Researcher: The starting design is a nanobody against a ribosomal protein eL8/eL30/eS12/Gadd45 domain-containing protein.

The target sequence is MDLTRQLKIAMGSGSMLFGQKQTVNACAKGDARLIILAANCPQTWIDDVHARHPDVAMHRVMLVNRELGIACAKPFSISTICILDAGSSELLTLRNNIE

The nanobody sequence is QVQLVESGGGLVQPGGSLRLSCVASGFTFSNSRGGAMGWFRQAPGKEREGLSRIRLGGPAYTSYSDSVKGRFTISRDNAKNTVYLQMNSLKPEDTAVYYCARYFIDSSTNRASEYWGQGTQVTVSS

The two are predicted to dock like this:
Amino acid sequence: MDLTRQLKIAMGSGSMLFGQKQTVNACAKGDARLIILAANCPQTWIDDVHARHPDVAMHRVMLVNRELGIACAKPFSISTICILDAGSSELLTLRNNIE
Amino acid sequence: QVQLVESGGGLVQPGGSLRLSCVASGFTFSNSRGGAMGWFRQAPGKEREGLSRIRLGGPAYTSYSDSVKGRFTISRDNAKNTVYLQMNSLKPEDTAVYYCARYFIDSSTNRASEYWGQGTQVTVSS
Repeated sequence: MDLTRQLKIAMGSGSMLFGQKQTVNACAKGDARLIILAANCPQTWIDDVHARHPDVAMHRVMLVNRELGIACAKPFSISTICILDAGSSELLTLRNNIE
Repeated sequence: QVQLVESGGGLVQPGGSLRLSCVASGFTFSNSRGGAMGWFRQAPGKEREGLSRIRLGGPAYTSYSDSVKGRFTISRDNAKNTVYLQMNSLKPEDTAVYYCARYFIDSSTNRASEYWGQGTQVTVSS
């Protein structure tokens, strides 16, 4: 899967949130479909969210937060992306890789 | 086959209370590793709104949207395979079709999956 291409497709045809606070709020409401994590996203945050919301798939990628921001064509670093609607992208085929 | 059936909707005056039930079949709450149940609503002409979730297969961790926190309470009864939504201090803006949903990570694919009930109408008017 070309992650950069799929992220751009989802931004154009679906809906997503950036950042840990917005992600937690979406999980609390049940709106979160998938969480994409930068390689350097703090493990303590990941463990807390997974313990509270074990039904939400979480996928850590090999990109660090600066690189993930570039992949989303944003001028800021991104540690987490919360997919609300994948649109035409294939992002929801990503597997949970957090234990 | 997984099925979710909501009940307990109806007409209620502002300030009143209702208790919704969602009976699940095709799986059991106590055996649902990594799963959750949730409540959503959709009013005419509006997007579906997430309200509350409750964790399955362990301690009952609950969470709420800000719009219902303090007024609505989610709970479950594992013996009856049922999740509840106690709705208090109801307002006309709570008028909607209410849906329950099941979320889990499918162990064979490691991907998120979801099932939805058919919905139950709640109308709050004087």

How does it sit on the target?

Modeller: It has no reliably predicted placement. All structures and outcomes here are computed rather than measured, with binding changes reflecting how a structure prediction model rates each variant's interface. Residues are numbered sequentially along each chain, without an antibody numbering scheme.

Researcher: The first step is G34R, in the binder's CDR1 loop. How does it do?

Modeller: It ranks better and becomes the running best. The nanobody now takes a defined position, with Arg34 resting against target His50. Glycine has no side chain, so the reach of arginine plausibly supplies a foothold on that helix.

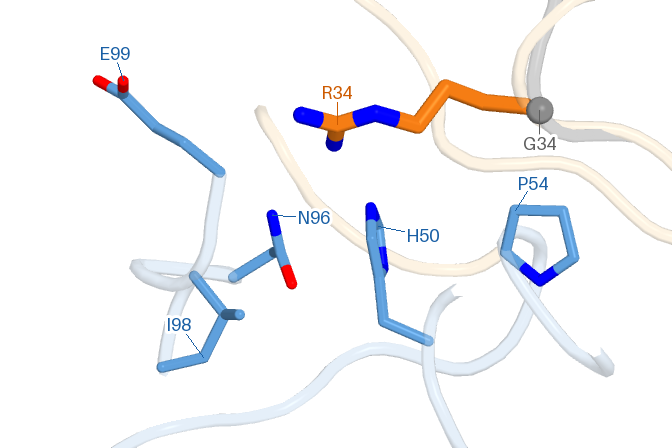
G34R is shown near target His50 and Pro54, with the old residue gray, the new side chain orange and target residues blue. Dashes in these pictures mark polar contacts in a single prediction; only those that persist from model to model count as bonds in the text.

Researcher: With Arg34 kept, what about R55G in CDR2 and I105Y in CDR3?

Modeller: Computed binding goes down sharply. In the running best, binder Arg55 hydrogen-bonds to the backbone of target Ala51 and leans on Pro54, while binder Ile105 lies against target Asp55 and Ala57. The variant cannot be placed reliably, and either mutation could be responsible.

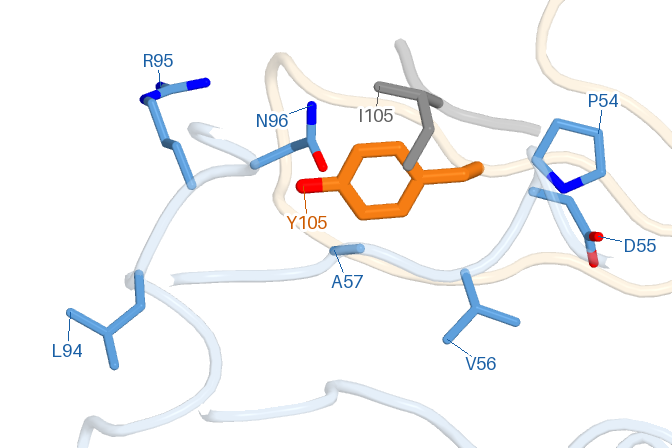
I105Y is shown with target Asp55, Val56 and Ala57.

Researcher: And R33S with A36T, both in CDR1?

Modeller: The pair ranks worse. Binder Arg33 only grazes target Pro54, and binder Ala36 sits against target Asp55; after the mutations, the placement is uncertain. Branched threonine may crowd the alanine's spot, but this step does not separate the two changes.

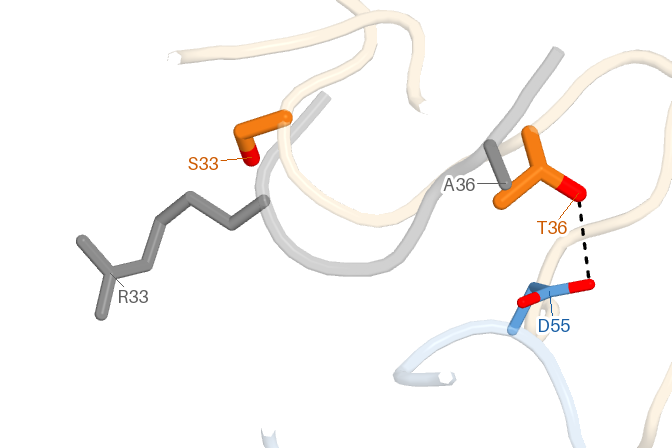
A36T and R33S are shown with target Asp55.

Researcher: What happens with Y61H in CDR2 plus I105N?

Modeller: That variant is predicted to bind far more weakly. It replaces binder Tyr61, which rests on target Arg52, and puts a polar amide where isoleucine meets target Asp55 and Ala57. No dependable arrangement emerges, and lost packing at either site might be why.

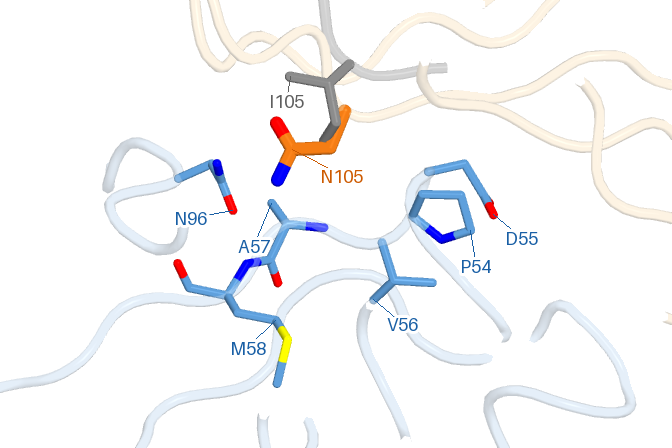
I105N is overlaid on the earlier design's pose, near target Asp55, Val56 and Ala57.

Researcher: How about R34K and G35D in CDR1?

Modeller: They are predicted to be tolerated, ranking about the same, so the running best stays. Binder Lys34 contacts target Pro54 where arginine contacts His50, suggesting that another long, positive side chain can serve. Binder Asp35, like the glycine, only brushes target Asp55.

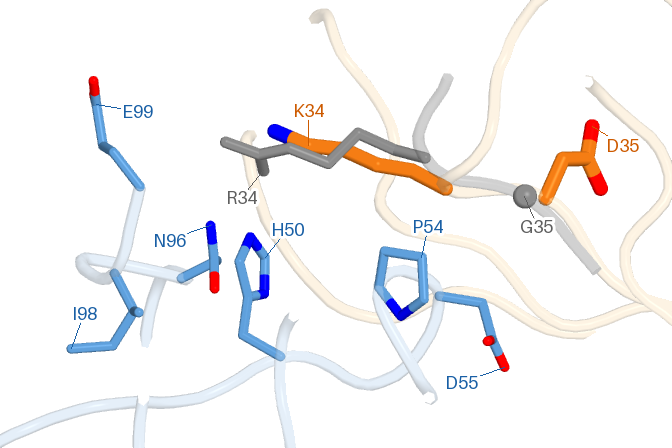
R34K and G35D are shown with target His50, Pro54 and Asp55.

Researcher: What does I105V do alone?

Modeller: It ranks far worse. Valine is just one carbon smaller than the isoleucine lying against target Asp55 and Ala57, yet the nanobody loses its defined position. Both are hydrophobic and branched, so I infer that this site depends on precise reach and shape.

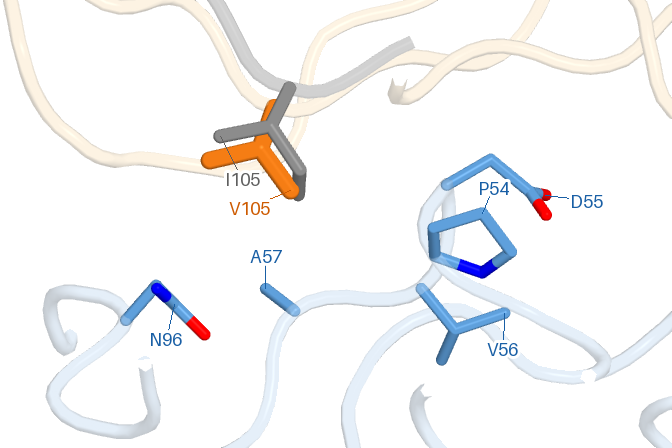
I105V is shown with target Asp55, Ala57 and Asn96.

Researcher: And R55A together with F104V in CDR3?

Modeller: Computed binding goes down. Alanine cannot make binder Arg55's hydrogen bond to target Ala51, and valine removes the ring of binder Phe104, which skims target Asp55. With no trustworthy placement for the variant, the cause stays open.

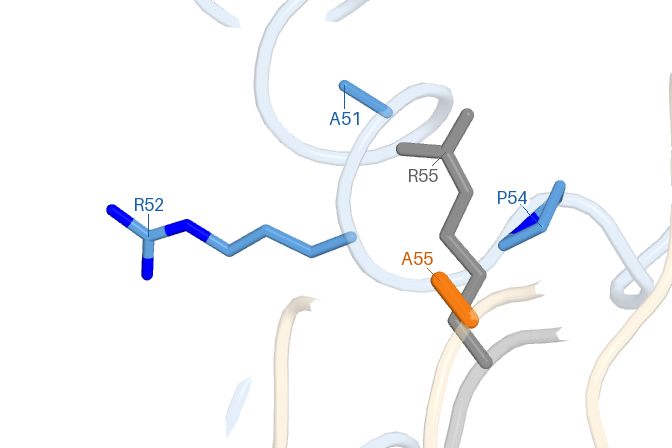
R55A is shown with target Ala51, Arg52 and Pro54.

Researcher: What about R55V by itself?

Modeller: Predicted binding is essentially unchanged, and the mutation is not carried forward. Valine gives up the bond to target Ala51 but still meets Pro54, while binder Arg34 gains contact with that proline and a hydrogen bond to its backbone. The arginine at binder position 55 therefore looks dispensable.

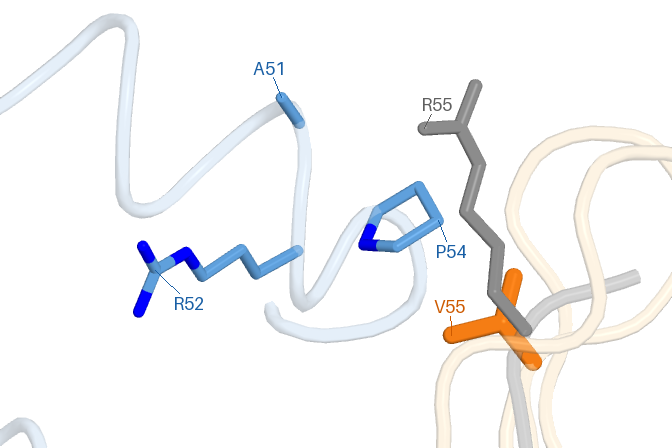
R55V is shown with target Ala51, Arg52 and Pro54.

Researcher: How does G35K fare?

Modeller: It is predicted to be very damaging. Binder Gly35 lies at the fringe of target Asp55, so a positive charge might seem attractive, but the lysine variant has no settled position. Its length or charge may suit this loop poorly, given that aspartate is tolerated alongside R34K.

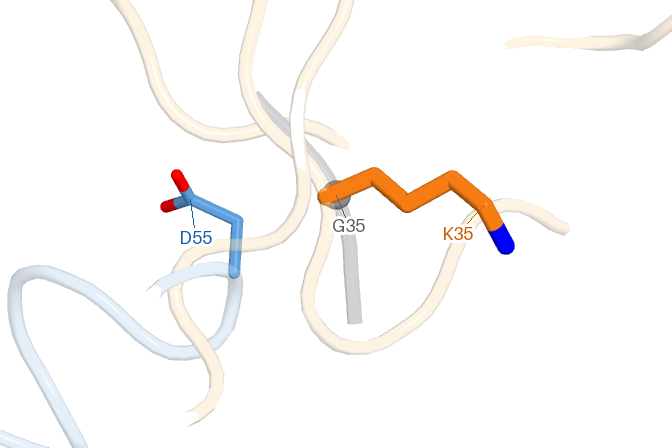
G35K is overlaid on the earlier design's pose, near target Asp55.

Researcher: What comes of F104Y with I105Y?

Modeller: This pair ranks far worse. The light touch of binder Phe104 on target Asp55 and the packing of binder Ile105 give way to an uncertain placement. A bulky ring at 105 is a reasonable suspect, given that position's sensitivity to valine, though neither mutation is isolated.

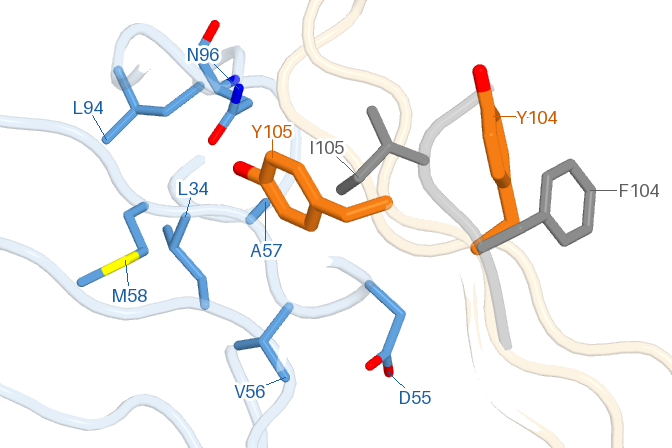
I105Y and F104Y are overlaid on the earlier design's pose, near target Asp55, Val56 and Ala57.

Researcher: Further along CDR3, what about N110Y?

Modeller: Computed binding drops steeply. Binder Asn110 and target Asn96 share a backbone-to-backbone hydrogen bond, and with tyrosine the complex is no longer reliably modelled. Although that bond uses no side chain, a large ring could hinder the close approach it needs.

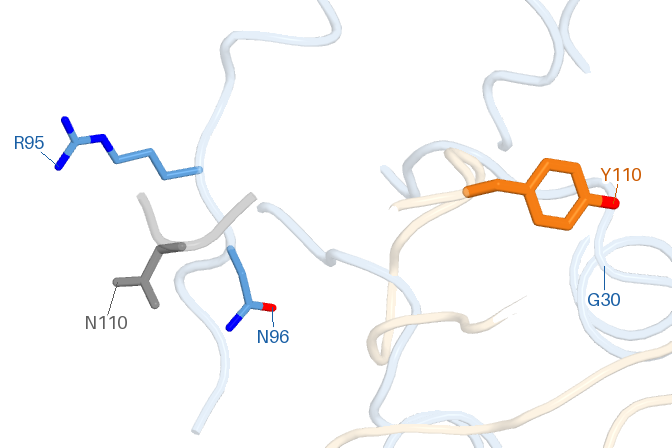
N110Y is overlaid on the earlier design's pose, near target Arg95 and Asn96.

Researcher: And R55S combined with Y103K in CDR3?

Modeller: This variant is predicted to bind far more tightly and becomes the running best. Binder Ser55 keeps the contact with target Pro54. Where binder Tyr103 lies against target Asp55, lysine instead hydrogen-bonds to the backbone of target Gly30.

Other residues adjust too. Binder Arg53 leaves target Gly30 and bonds to the backbone of target Arg52, while binder Arg34 gains packing and a hydrogen bond at target Pro54. Long, positive side chains are good donors for backbone carbonyls, which may explain the gain, but neither mutation can take sole credit.

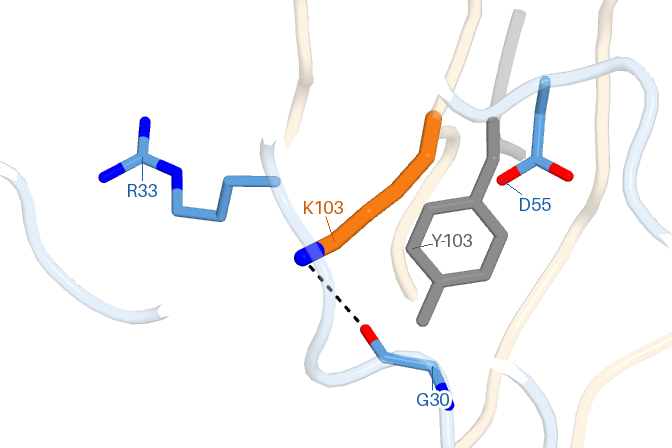
Y103K is shown with target Gly30, Arg33 and Asp55.

Researcher: Carrying Arg34, Ser55 and Lys103 forward, what does A36P do?

Modeller: It ranks far worse. Alanine fits against target Asp55, whereas the proline variant finds no clear placement. Proline restricts the backbone and lacks an amide hydrogen, so it may distort this end of CDR1.

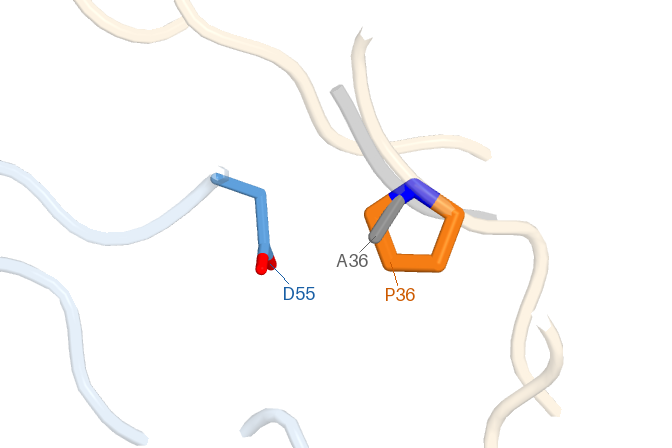
A36P is shown with target Asp55.

Researcher: What about I105D?

Modeller: Much weaker binding is predicted. Binder Ile105 now nestles among target Asp55, Val56, Ala57 and Asn96, and aspartate leaves the arrangement unresolved. It removes hydrophobic surface and would bring a negative charge near target Asp55, both plausible penalties.

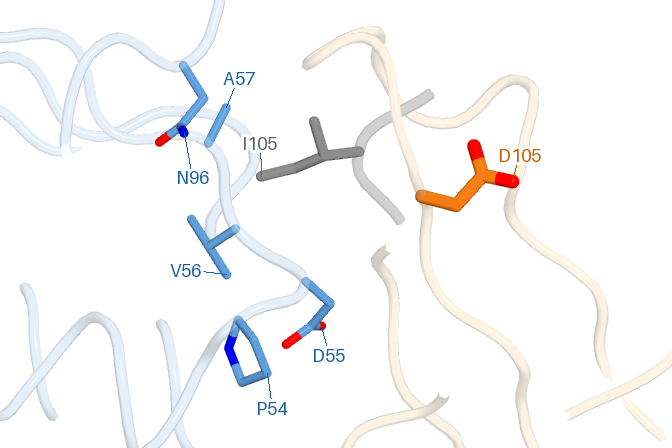
I105D is shown with target Asp55, Val56, Ala57 and Asn96.

Researcher: How do G35S and F104Y do together?

Modeller: Computed binding goes up, and both join the running best. Like the residues they replace, binder Ser35 only grazes target Pro54 and Asp55, and binder Tyr104 only grazes that aspartate. Elsewhere, binder Glu114 gains contact with target Arg33, and binder Lys103 loses its bond to target Gly30. These contacts do not clearly explain the improvement.

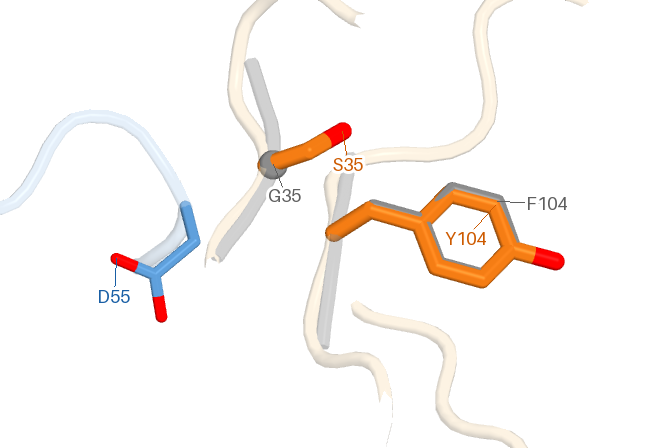
G35S and F104Y are shown with target Asp55.

Researcher: From there, what about N110W with R111H in CDR3?

Modeller: They are predicted to be strongly damaging. Binder Trp110 keeps the contact with target Arg95 and the backbone pairing with Asn96, but loses asparagine's packing and additional hydrogen bond at Asn96. Binder His111 still meets target Thr93 and Arg95, without arginine's bond to the Thr93 backbone.

Binder Arg53 and Tyr61 gain contacts, while binder Gly50 loses its bond to target Asp31 and binder Glu114 its packing against target Arg33. The lost hydrogen bonds may matter, but each mutation's share is unknown.

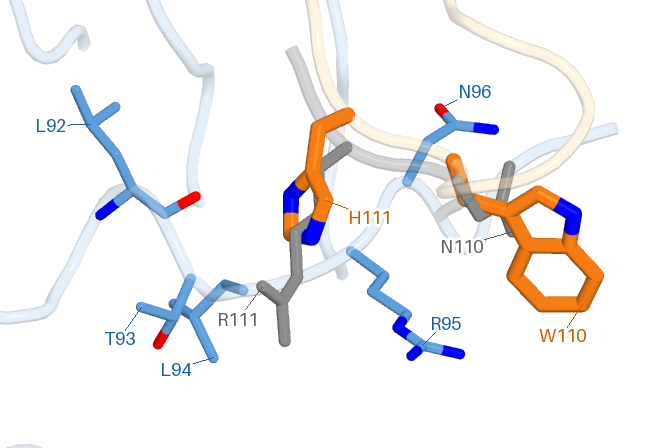
R111H and N110W are shown with target Thr93, Arg95 and Asn96.

Researcher: And I105H with N110E?

Modeller: That variant ranks far worse. Of isoleucine's partners, binder His105 retains only target Asp55. Binder Glu110 forms a salt bridge with target Arg95 but loses the hydrogen bonds to Asn96. New contacts appear around CDR2, while binder Ala36, Gly50 and Ser63 each lose an interaction. Apparently the added charge pair cannot make up for the disrupted fit.

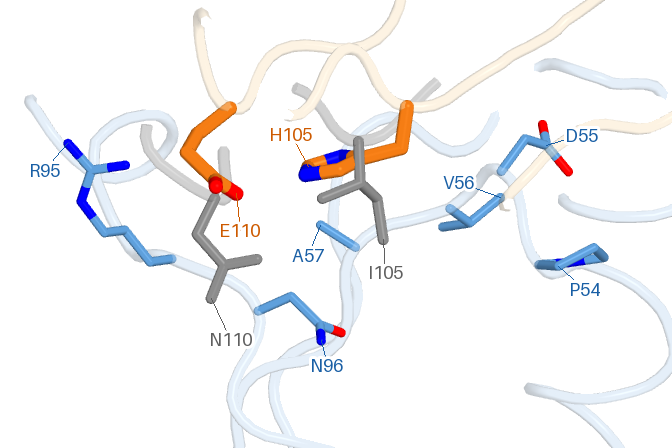
I105H and N110E are shown with target Asp55, Ala57, Arg95 and Asn96.

Researcher: Which design is best overall?

Modeller: The one carrying G34R, G35S, R55S, Y103K and F104Y. It ranks far better than the start, and its interface is predicted with confidence.

Its sequence is QVQLVESGGGLVQPGGSLRLSCVASGFTFSNSRRSAMGWFRQAPGKEREGLSRISLGGPAYTSYSDSVKGRFTISRDNAKNTVYLQMNSLKPEDTAVYYCARKYIDSSTNRASEYWGQGTQVTVSS

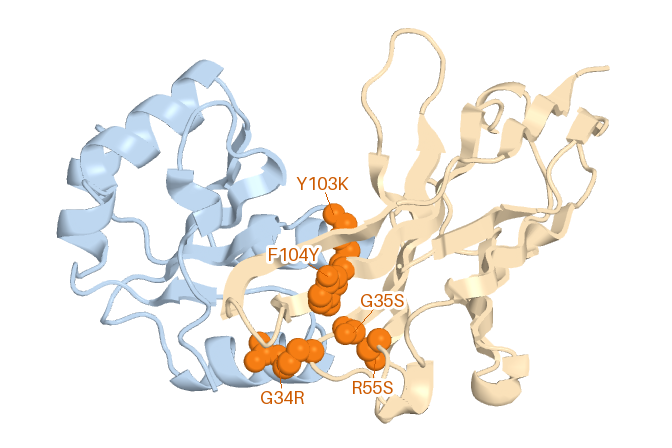
The final complex shows the target in pale blue and the binder in pale orange, with side chains that differ from the start as orange spheres.

Researcher: So what does this target want from a binder?

Modeller: The predictions favor a closely fitted hydrophobic residue supported by hydrogen bonds to the target's backbone. In CDR3, that means isoleucine at 105 against target Asp55 to Ala57 and Asn96, asparagine at 110 pairing with target Asn96, and arginine at 111 reaching target Thr93.

Around target Pro54, they favor a long, positive side chain at binder position 34 and allow a compact one at 55. Ser55 with Lys103, and Ser35 with Tyr104, are supported as pairs. Binder Arg53 and Glu114 form modelled salt bridges with target Asp55 and Arg33 respectively, and the framework contacts target Ala28 to Asp31, although no step tests those binder residues.

On the binder, the predictions argue against shrinking Ile105 even to valine, and every variant with a polar or aromatic residue there ranks far worse. They also disfavor large rings at 110, lysine at 35 and proline at 36.